Biochemist: How does an antibody grip a mostly helical surface that mixes hydrophobic side chains with hydroxyls and both kinds of charge? That is the problem posed by this DnaA N-terminal domain-containing protein from Clostridiaceae.

The target sequence is: MNAQLKEMWEKTLNILKGELSEVSFNTWIKSAEPMAMDDKTVRFGVPNDFTREILESRYKDLIMNGIKLITSKKYNIEFYILSDDQAEEEVVKESIEINKRGSVIPNDE

The starting Fv is: VH: EVQLVESGGGLVQPGGSLRLSCAASEFTSRPYIMSWVRQAPGKGLEWVSVIFLSGKTLYADSVKGRFTISRDNSKNTLYLQMNSLRAEDTGVYYCARVESISKEYWGQGTLVTVSS VL: DIQMTQSPSSLSASVGDRVTITCQASQDVIMVLNWYQQKPGKAPKLLIFDIDQLQTGVPSRFSASGSGTDFTFTISSLQPEDIATYYCHQGSSNSSTFGQGTRLEIK

In silico complex, binder last:
Amino acid sequence: MNAQLKEMWEKTLNILKGELSEVSFNTWIKSAEPMAMDDKTVRFGVPNDFTREILESRYKDLIMNGIKLITSKKYNIEFYILSDDQAEEEVVKESIEINKRGSVIPNDE
Amino acid sequence: EVQLVESGGGLVQPGGSLRLSCAASEFTSRPYIMSWVRQAPGKGLEWVSVIFLSGKTLYADSVKGRFTISRDNSKNTLYLQMNSLRAEDTGVYYCARVESISKEYWGQGTLVTVSS
Amino acid sequence: DIQMTQSPSSLSASVGDRVTITCQASQDVIMVLNWYQQKPGKAPKLLIFDIDQLQTGVPSRFSASGSGTDFTFTISSLQPEDIATYYCHQGSSNSSTFGQGTRLEIK
């Protein structure tokens, strides 16, 4: 968002690149876009709910520790979906085909 | 270090029901991605079900409609309700929890035997 | 659903040998690919996650690679303690599947 946030995140990315394989870094860490930062929290946009689940479950502590190394402060990390994939799917279903609505419910069909 | 302990396994007749529990040794209220994985005697691992941070669930086709995964975050416990059990459901049932990049925990398993 | 086919189903090798196990997915929609080790009577142990990321505490002789539908797991110099069955596992937003496993024995 602002120049200070972008600079902090770029320095953090350089640290995290050294901690992870290129595949893991490009797949997960690079998917997080820094959106906002206050005195307690850094907020990231992510592309979808599955990516949010993986970042929260596996990578949140790594990101938090990387930011702590750069800023000397411990921040809470929050992830938000950049677009509401439920709202996006609902709009598409309402304007196209109803069977796509049925397929957004979790099942392997 | 967290330990996961499964319980609720045992001998049951076909068509019967069991409820498995997976308790964590450390108490925390935050959610985790958690799974049930089973292994028939002498066979490979078979994923059974997962519950995501959001509470969304997925099931293997072989158990869909018969098994229900759930969790109680206040008790740090994962459950698997198994209904309409069949002989092919026999096996050791493991729970697993993803905590971080460096931490994934598995229980020691609980044996379920479905036999007449 | 996505099927995961491991090759070989079993293999026997000498200490010091390079061992290679492959896993092939039926579809190119995998988001997460992990490798597990299981010793007799024990729970599985995660060795490698997210295709090629080595889990903390796992020896550097273990490695993996792959993309799309083709994935490879390698032990660069087999040790006696590596006797186990190895599994690949895929995860996506709507699917989770283990390969059938590869039993590894020392000659």

Structural biologist: Every structure and binding effect we discuss is predicted by computation, with nothing measured at the bench. Numbering runs sequentially along each chain, and residues without a VH or VL label belong to the target.

Biochemist: The first round is VH F52L. What happens?

Structural biologist: VH Phe52 in CDR-H2 rests against Phe50 and Glu53. With leucine, the modelled interaction gets weaker and no reliable pose emerges. The flat ring probably covers that patch better. The starting design stays as the template, our best so far.

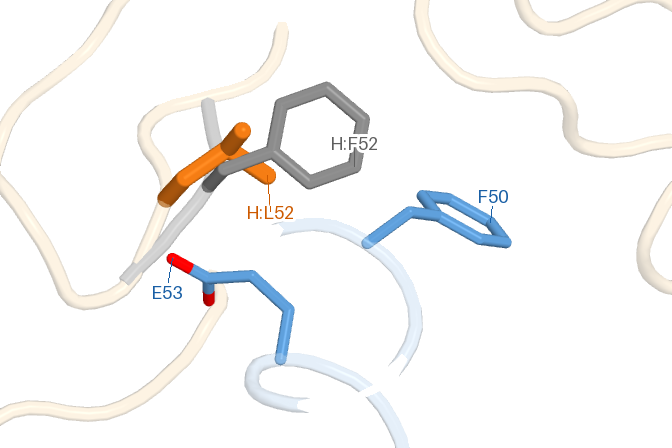
VH F52L, with the old side chain gray, the new one orange, and target Phe50 and Glu53 blue. The close-ups each come from a single predicted structure, whose polar contacts are dashed; the discussion ignores those that don't recur across predictions.

Biochemist: What about VH L58V + VL D50V?

Structural biologist: VH Leu58 makes no lasting contact, while VL Asp50 in CDR-L2 hydrogen-bonds to Trp28 and Tyr59. The modelled interaction becomes much weaker, with no dependable pose. Valine cannot make those side-chain bonds, a plausible cause, though neither mutation is tested alone.

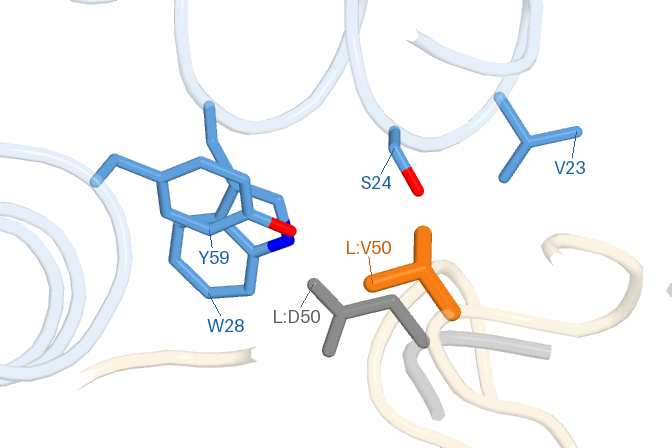
VL D50V overlaid on the earlier pose, near target Trp28 and Tyr59.

Biochemist: And VH I101Y + VL I30E?

Structural biologist: VH Ile101 in CDR-H3 touches Tyr59 and shares a backbone hydrogen bond with Arg58; VL Ile30 in CDR-L1 has no steady partner. This pair strengthens the modelled interaction and becomes the template. Tyrosine keeps that bond and lies against Leu20, Arg58, Tyr59 and Leu62, while glutamate meets Phe50. The pose shifts, moving VL Met31 from Phe50 to Thr27 and breaking the backbone bond between VH Ser100 and Ser57. The ring's wider hydrophobic coverage may help, but either mutation could contribute.

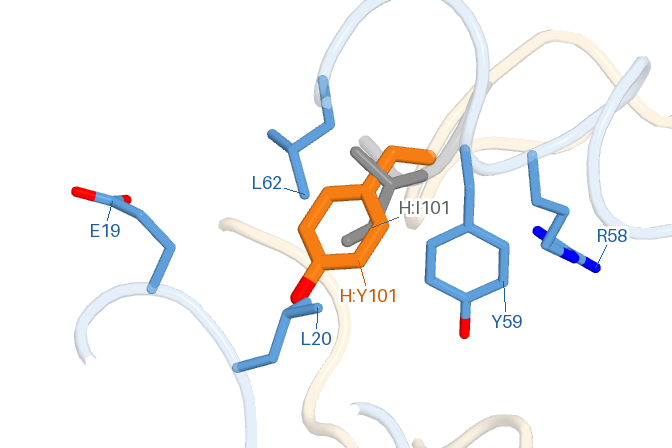
VH I101Y among target Leu20, Arg58, Tyr59 and Leu62.

Biochemist: How does VL E30M + VL S92F fare?

Structural biologist: VL Glu30 leans on Phe50, which VL Ser92 in CDR-L3 only grazes. The result is a far weaker modelled interaction and an uncertain placement. Crowding around Phe50 is one possibility.

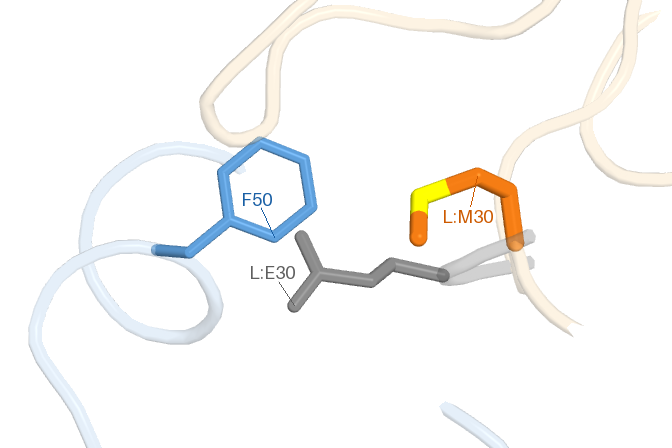
VL E30M superimposed on the earlier pose beside target Phe50.

Biochemist: Next is VL V32A + VL I51V.

Structural biologist: VL Val32 in CDR-L1 nestles among Trp28, Phe50 and Ile54, and VL Ile51 brushes Val23. The modelled interaction weakens sharply, leaving no trustworthy pose. Both mutations remove carbon, which may loosen the hydrophobic fit.

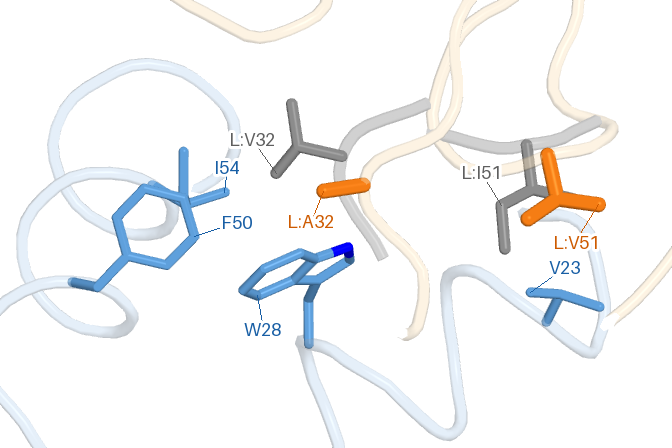
VL V32A + VL I51V placed on the earlier pose, with target Val23, Trp28, Phe50 and Ile54.

Biochemist: What of VH S102V + VL V32F?

Structural biologist: VH Ser102 has no consistent contact, and VL Val32 sits in that same cluster. Again the modelled interaction is much weaker and the pose unresolved. With both alanine and phenylalanine faring badly, the spot may be valine-sized, although each comes with a second mutation.

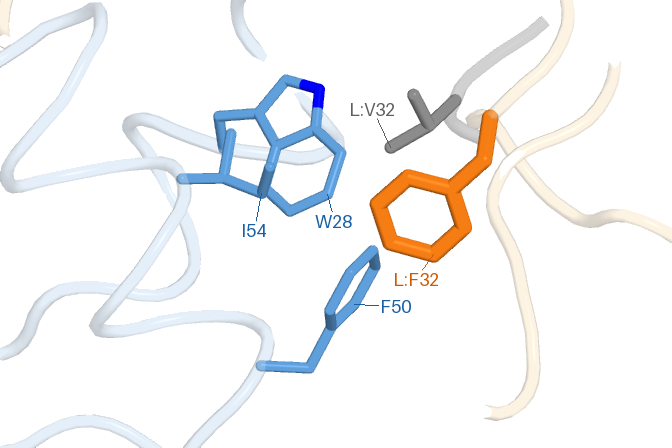
VL V32F overlaid on the earlier pose against target Trp28, Phe50 and Ile54.

Biochemist: Then VH V98N + VL S93D?

Structural biologist: VH Val98 in CDR-H3 lies against Arg58, and VL Ser93 in CDR-L3 against Phe50. These changes greatly weaken the modelled interaction, and the complex has no convincing arrangement. Burying an amide or a carboxylate may cost too much in lost hydration.

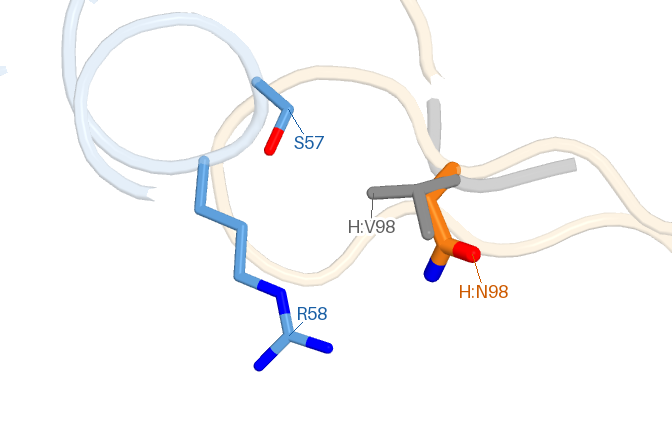
VH V98N beside target Ser57 and Arg58.

Biochemist: What does VL Q53E + VL Q55L do?

Structural biologist: In CDR-L2, VL Gln53 hydrogen-bonds to the side chain and backbone of Ser21, while VL Gln55 makes no stable contact. The modelled interaction gets stronger, so both enter the template. Glutamate retains those bonds, adds one to Ser24, and fits against Leu20 and both serines. A carboxylate plausibly suits these hydrogen-bond donors. The leucine still lacks a target partner, so contacts cannot explain any part it plays.

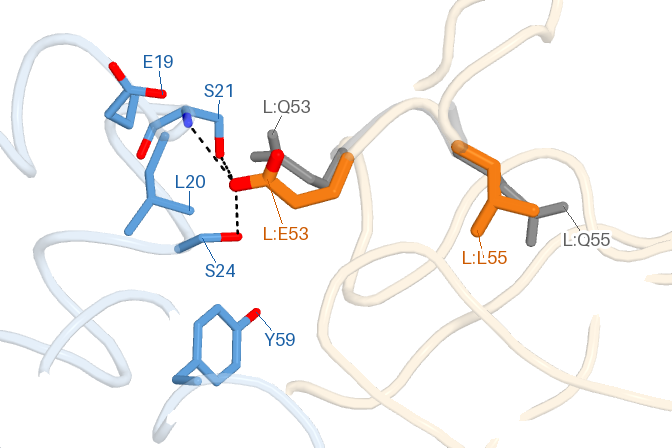
VL Q53E + VL Q55L, with target Leu20, Ser21 and Ser24.

Biochemist: And VL G91L?

Structural biologist: VL Gly91 in CDR-L3 scarcely reaches Phe50. Here the modelled interaction becomes much stronger, and the mutation joins the template. Leucine presses against the ring, probably filling a gap and shielding it from water. As the only change, it earns the credit.

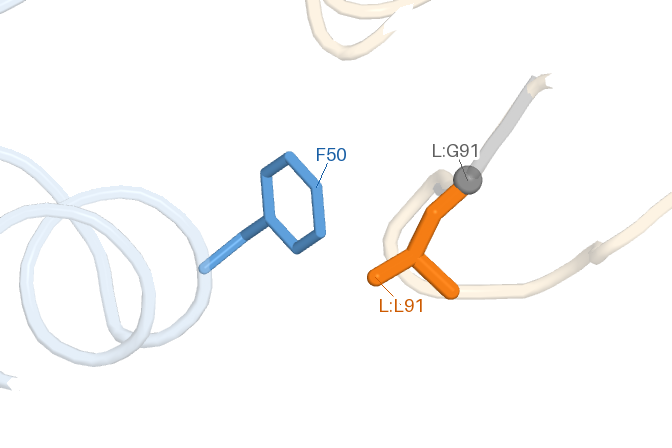
VL G91L next to target Phe50.

Biochemist: How about VL D52N + VL L91D?

Structural biologist: VL Asp52 in CDR-L2 hydrogen-bonds to Ser21 and touches Val23; VL Leu91 covers Phe50. A much weaker modelled interaction follows. Asparagine keeps only the Ser21 bond, aspartate hardly meets Phe50, and VH Phe52 also loses that ring. Putting charge on a hydrophobic patch seems the likelier problem.

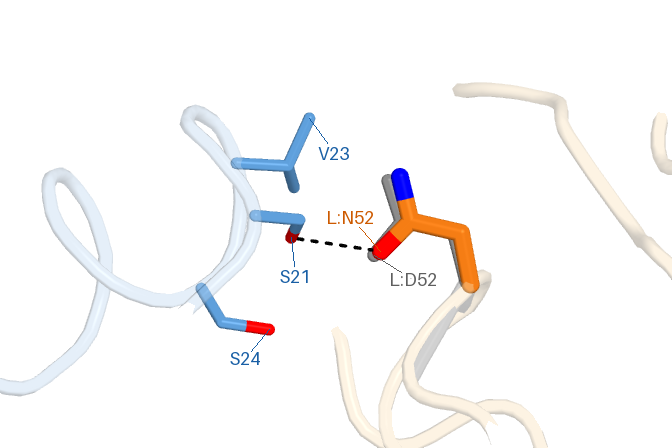
VL D52N near target Ser21, Val23 and Ser24.

Biochemist: What happens with VH S54R + VL D52N?

Structural biologist: VH Ser54 in CDR-H2 bonds to target Glu53 through both backbone and hydroxyl, and VL Asp52 contacts Ser21 and Val23. The modelled interaction is essentially unchanged, so the template stands. Arginine keeps the backbone bond and forms a salt bridge with Glu56, but approaches the positive Arg52, so the effects may cancel. Asparagine preserves both contacts, which points further toward VL L91D as the previous round's trouble.

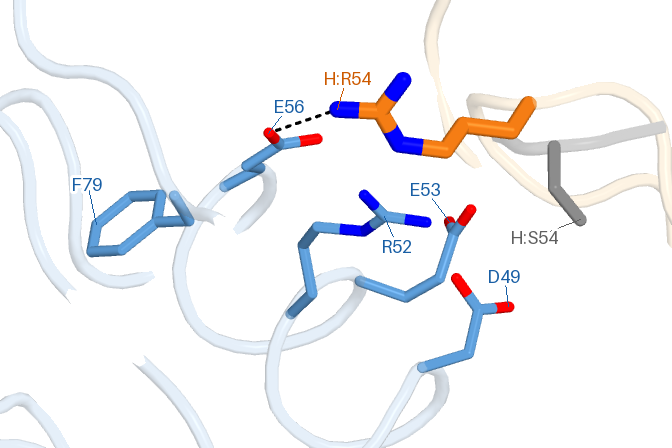
VH S54R among target Arg52, Glu53 and Glu56.

Biochemist: Next comes VH Y101Q + VL F49I.

Structural biologist: VH Tyr101 spans Leu20, Tyr59 and Leu62, and framework residue VL Phe49 rests on Arg58. The modelled interaction weakens. Isoleucine still touches Arg58, and glutamine keeps the backbone bond and the Tyr59 contact but misses both leucines. That lost coverage may outweigh the bonds VL Asp50 gains to Ser24 and Trp28.

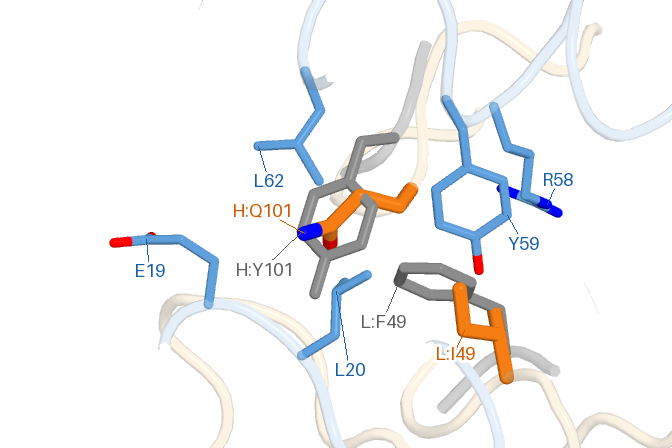
VH Y101Q + VL F49I, with target Leu20, Arg58, Tyr59 and Leu62.

Biochemist: And VH V98D + VL E53N?

Structural biologist: VH Val98 contacts Ser57 and Arg58, while VL Glu53 engages Leu20, Ser21 and Ser24. The modelled interaction ends up far weaker. Aspartate bonds to Ser57 and pairs with Arg58, as VL Asp50 now does, but VH Ser100, VH Glu104 and VL Phe49 all lose that arginine. Asparagine holds only Ser24. New salt bridges apparently cannot make up for the two disrupted networks.

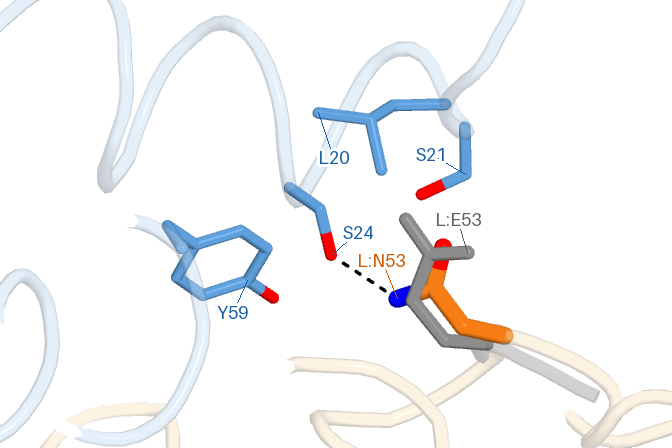
VL E53N near target Leu20, Ser21 and Ser24.

Biochemist: What about VH E104S + VL F49Y?

Structural biologist: VH Glu104 in CDR-H3 forms a salt bridge with Arg58, which VL Phe49 also touches. This round makes the modelled interaction much weaker. Tyrosine stays against Arg58, but serine has no lasting contact, VH Ser100 loses its Arg58 bond, and VH Tyr101 leaves Leu20. The missing charge pair may be responsible, despite a new one between VH Arg30 and Asp61.

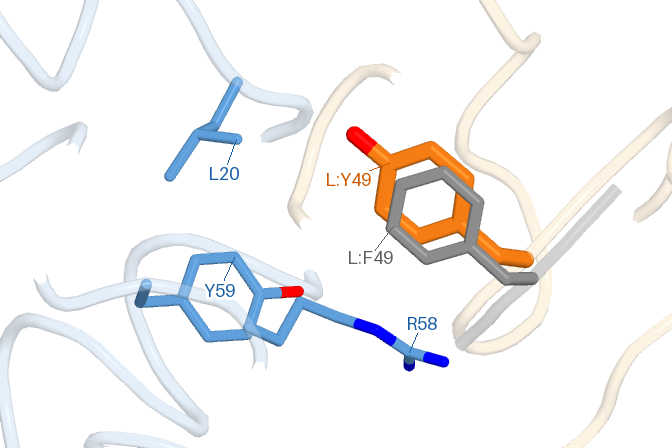
VL F49Y beside target Leu20, Arg58 and Tyr59.

Biochemist: How does VH Y101I + VL E53R turn out?

Structural biologist: VH Tyr101 covers Leu20, Tyr59 and Leu62, and VL Glu53 bonds to Ser21 and Ser24. The modelled interaction gets weaker. Isoleucine misses both leucines, while arginine trades the serines for the backbone of Glu19. Either loss could account for it.

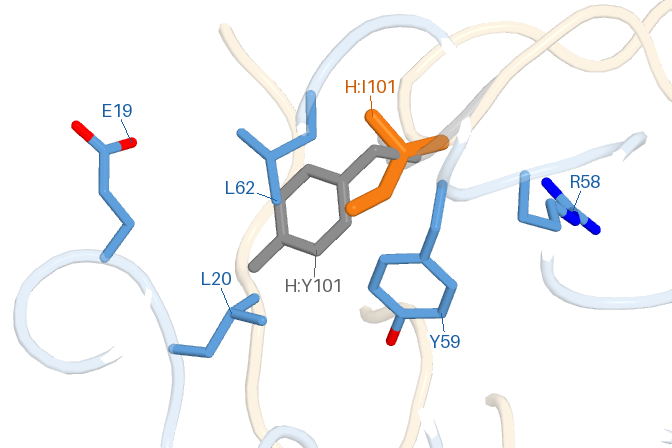
VH Y101I among target Leu20, Arg58, Tyr59 and Leu62.

Biochemist: Which design comes out best overall?

Structural biologist: The one carrying VH I101Y + VL I30E + VL Q53E + VL Q55L + VL G91L, whose modelled interaction is much stronger than at the start, with a confidently predicted interface.

Its sequence is: VH: EVQLVESGGGLVQPGGSLRLSCAASEFTSRPYIMSWVRQAPGKGLEWVSVIFLSGKTLYADSVKGRFTISRDNSKNTLYLQMNSLRAEDTGVYYCARVESYSKEYWGQGTLVTVSS VL: DIQMTQSPSSLSASVGDRVTITCQASQDVEMVLNWYQQKPGKAPKLLIFDIDELLTGVPSRFSASGSGTDFTFTISSLQPEDIATYYCHQLSSNSSTFGQGTRLEIK

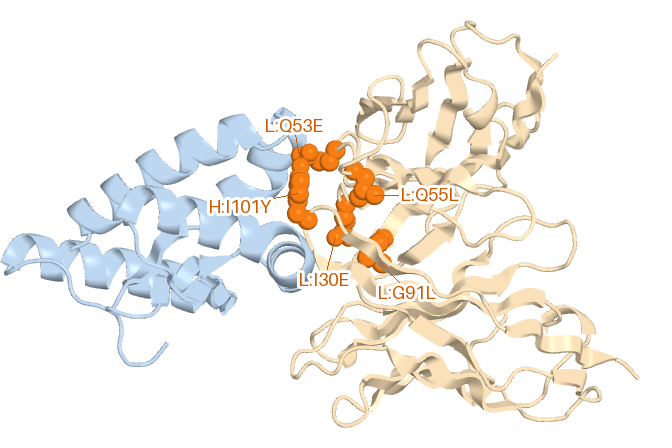
The whole final complex, with the target pale blue, the binder pale orange, and side chains that differ from the start as orange spheres.

Biochemist: So what does this target want from a binder?

Structural biologist: The predictions favor hydrophobic cover around Phe50, most clearly from VL Leu91 and the aromatic VH Phe52, the two positions changed alone. Paired mutations suggest the rest: a compact VL Val32 against Trp28, Phe50 and Ile54, a broad ring at VH Tyr101 reaching Leu20 and Leu62, and carboxylates at VL Glu53 for Ser21 and Ser24, VL Asp50 for Tyr59, and VH Glu104 for Arg58. They disfavor a charge in place of VL Leu91, a smaller or larger substitute for VL Val32, and polar replacements for VH Val98, even one that offers Arg58 a new salt bridge.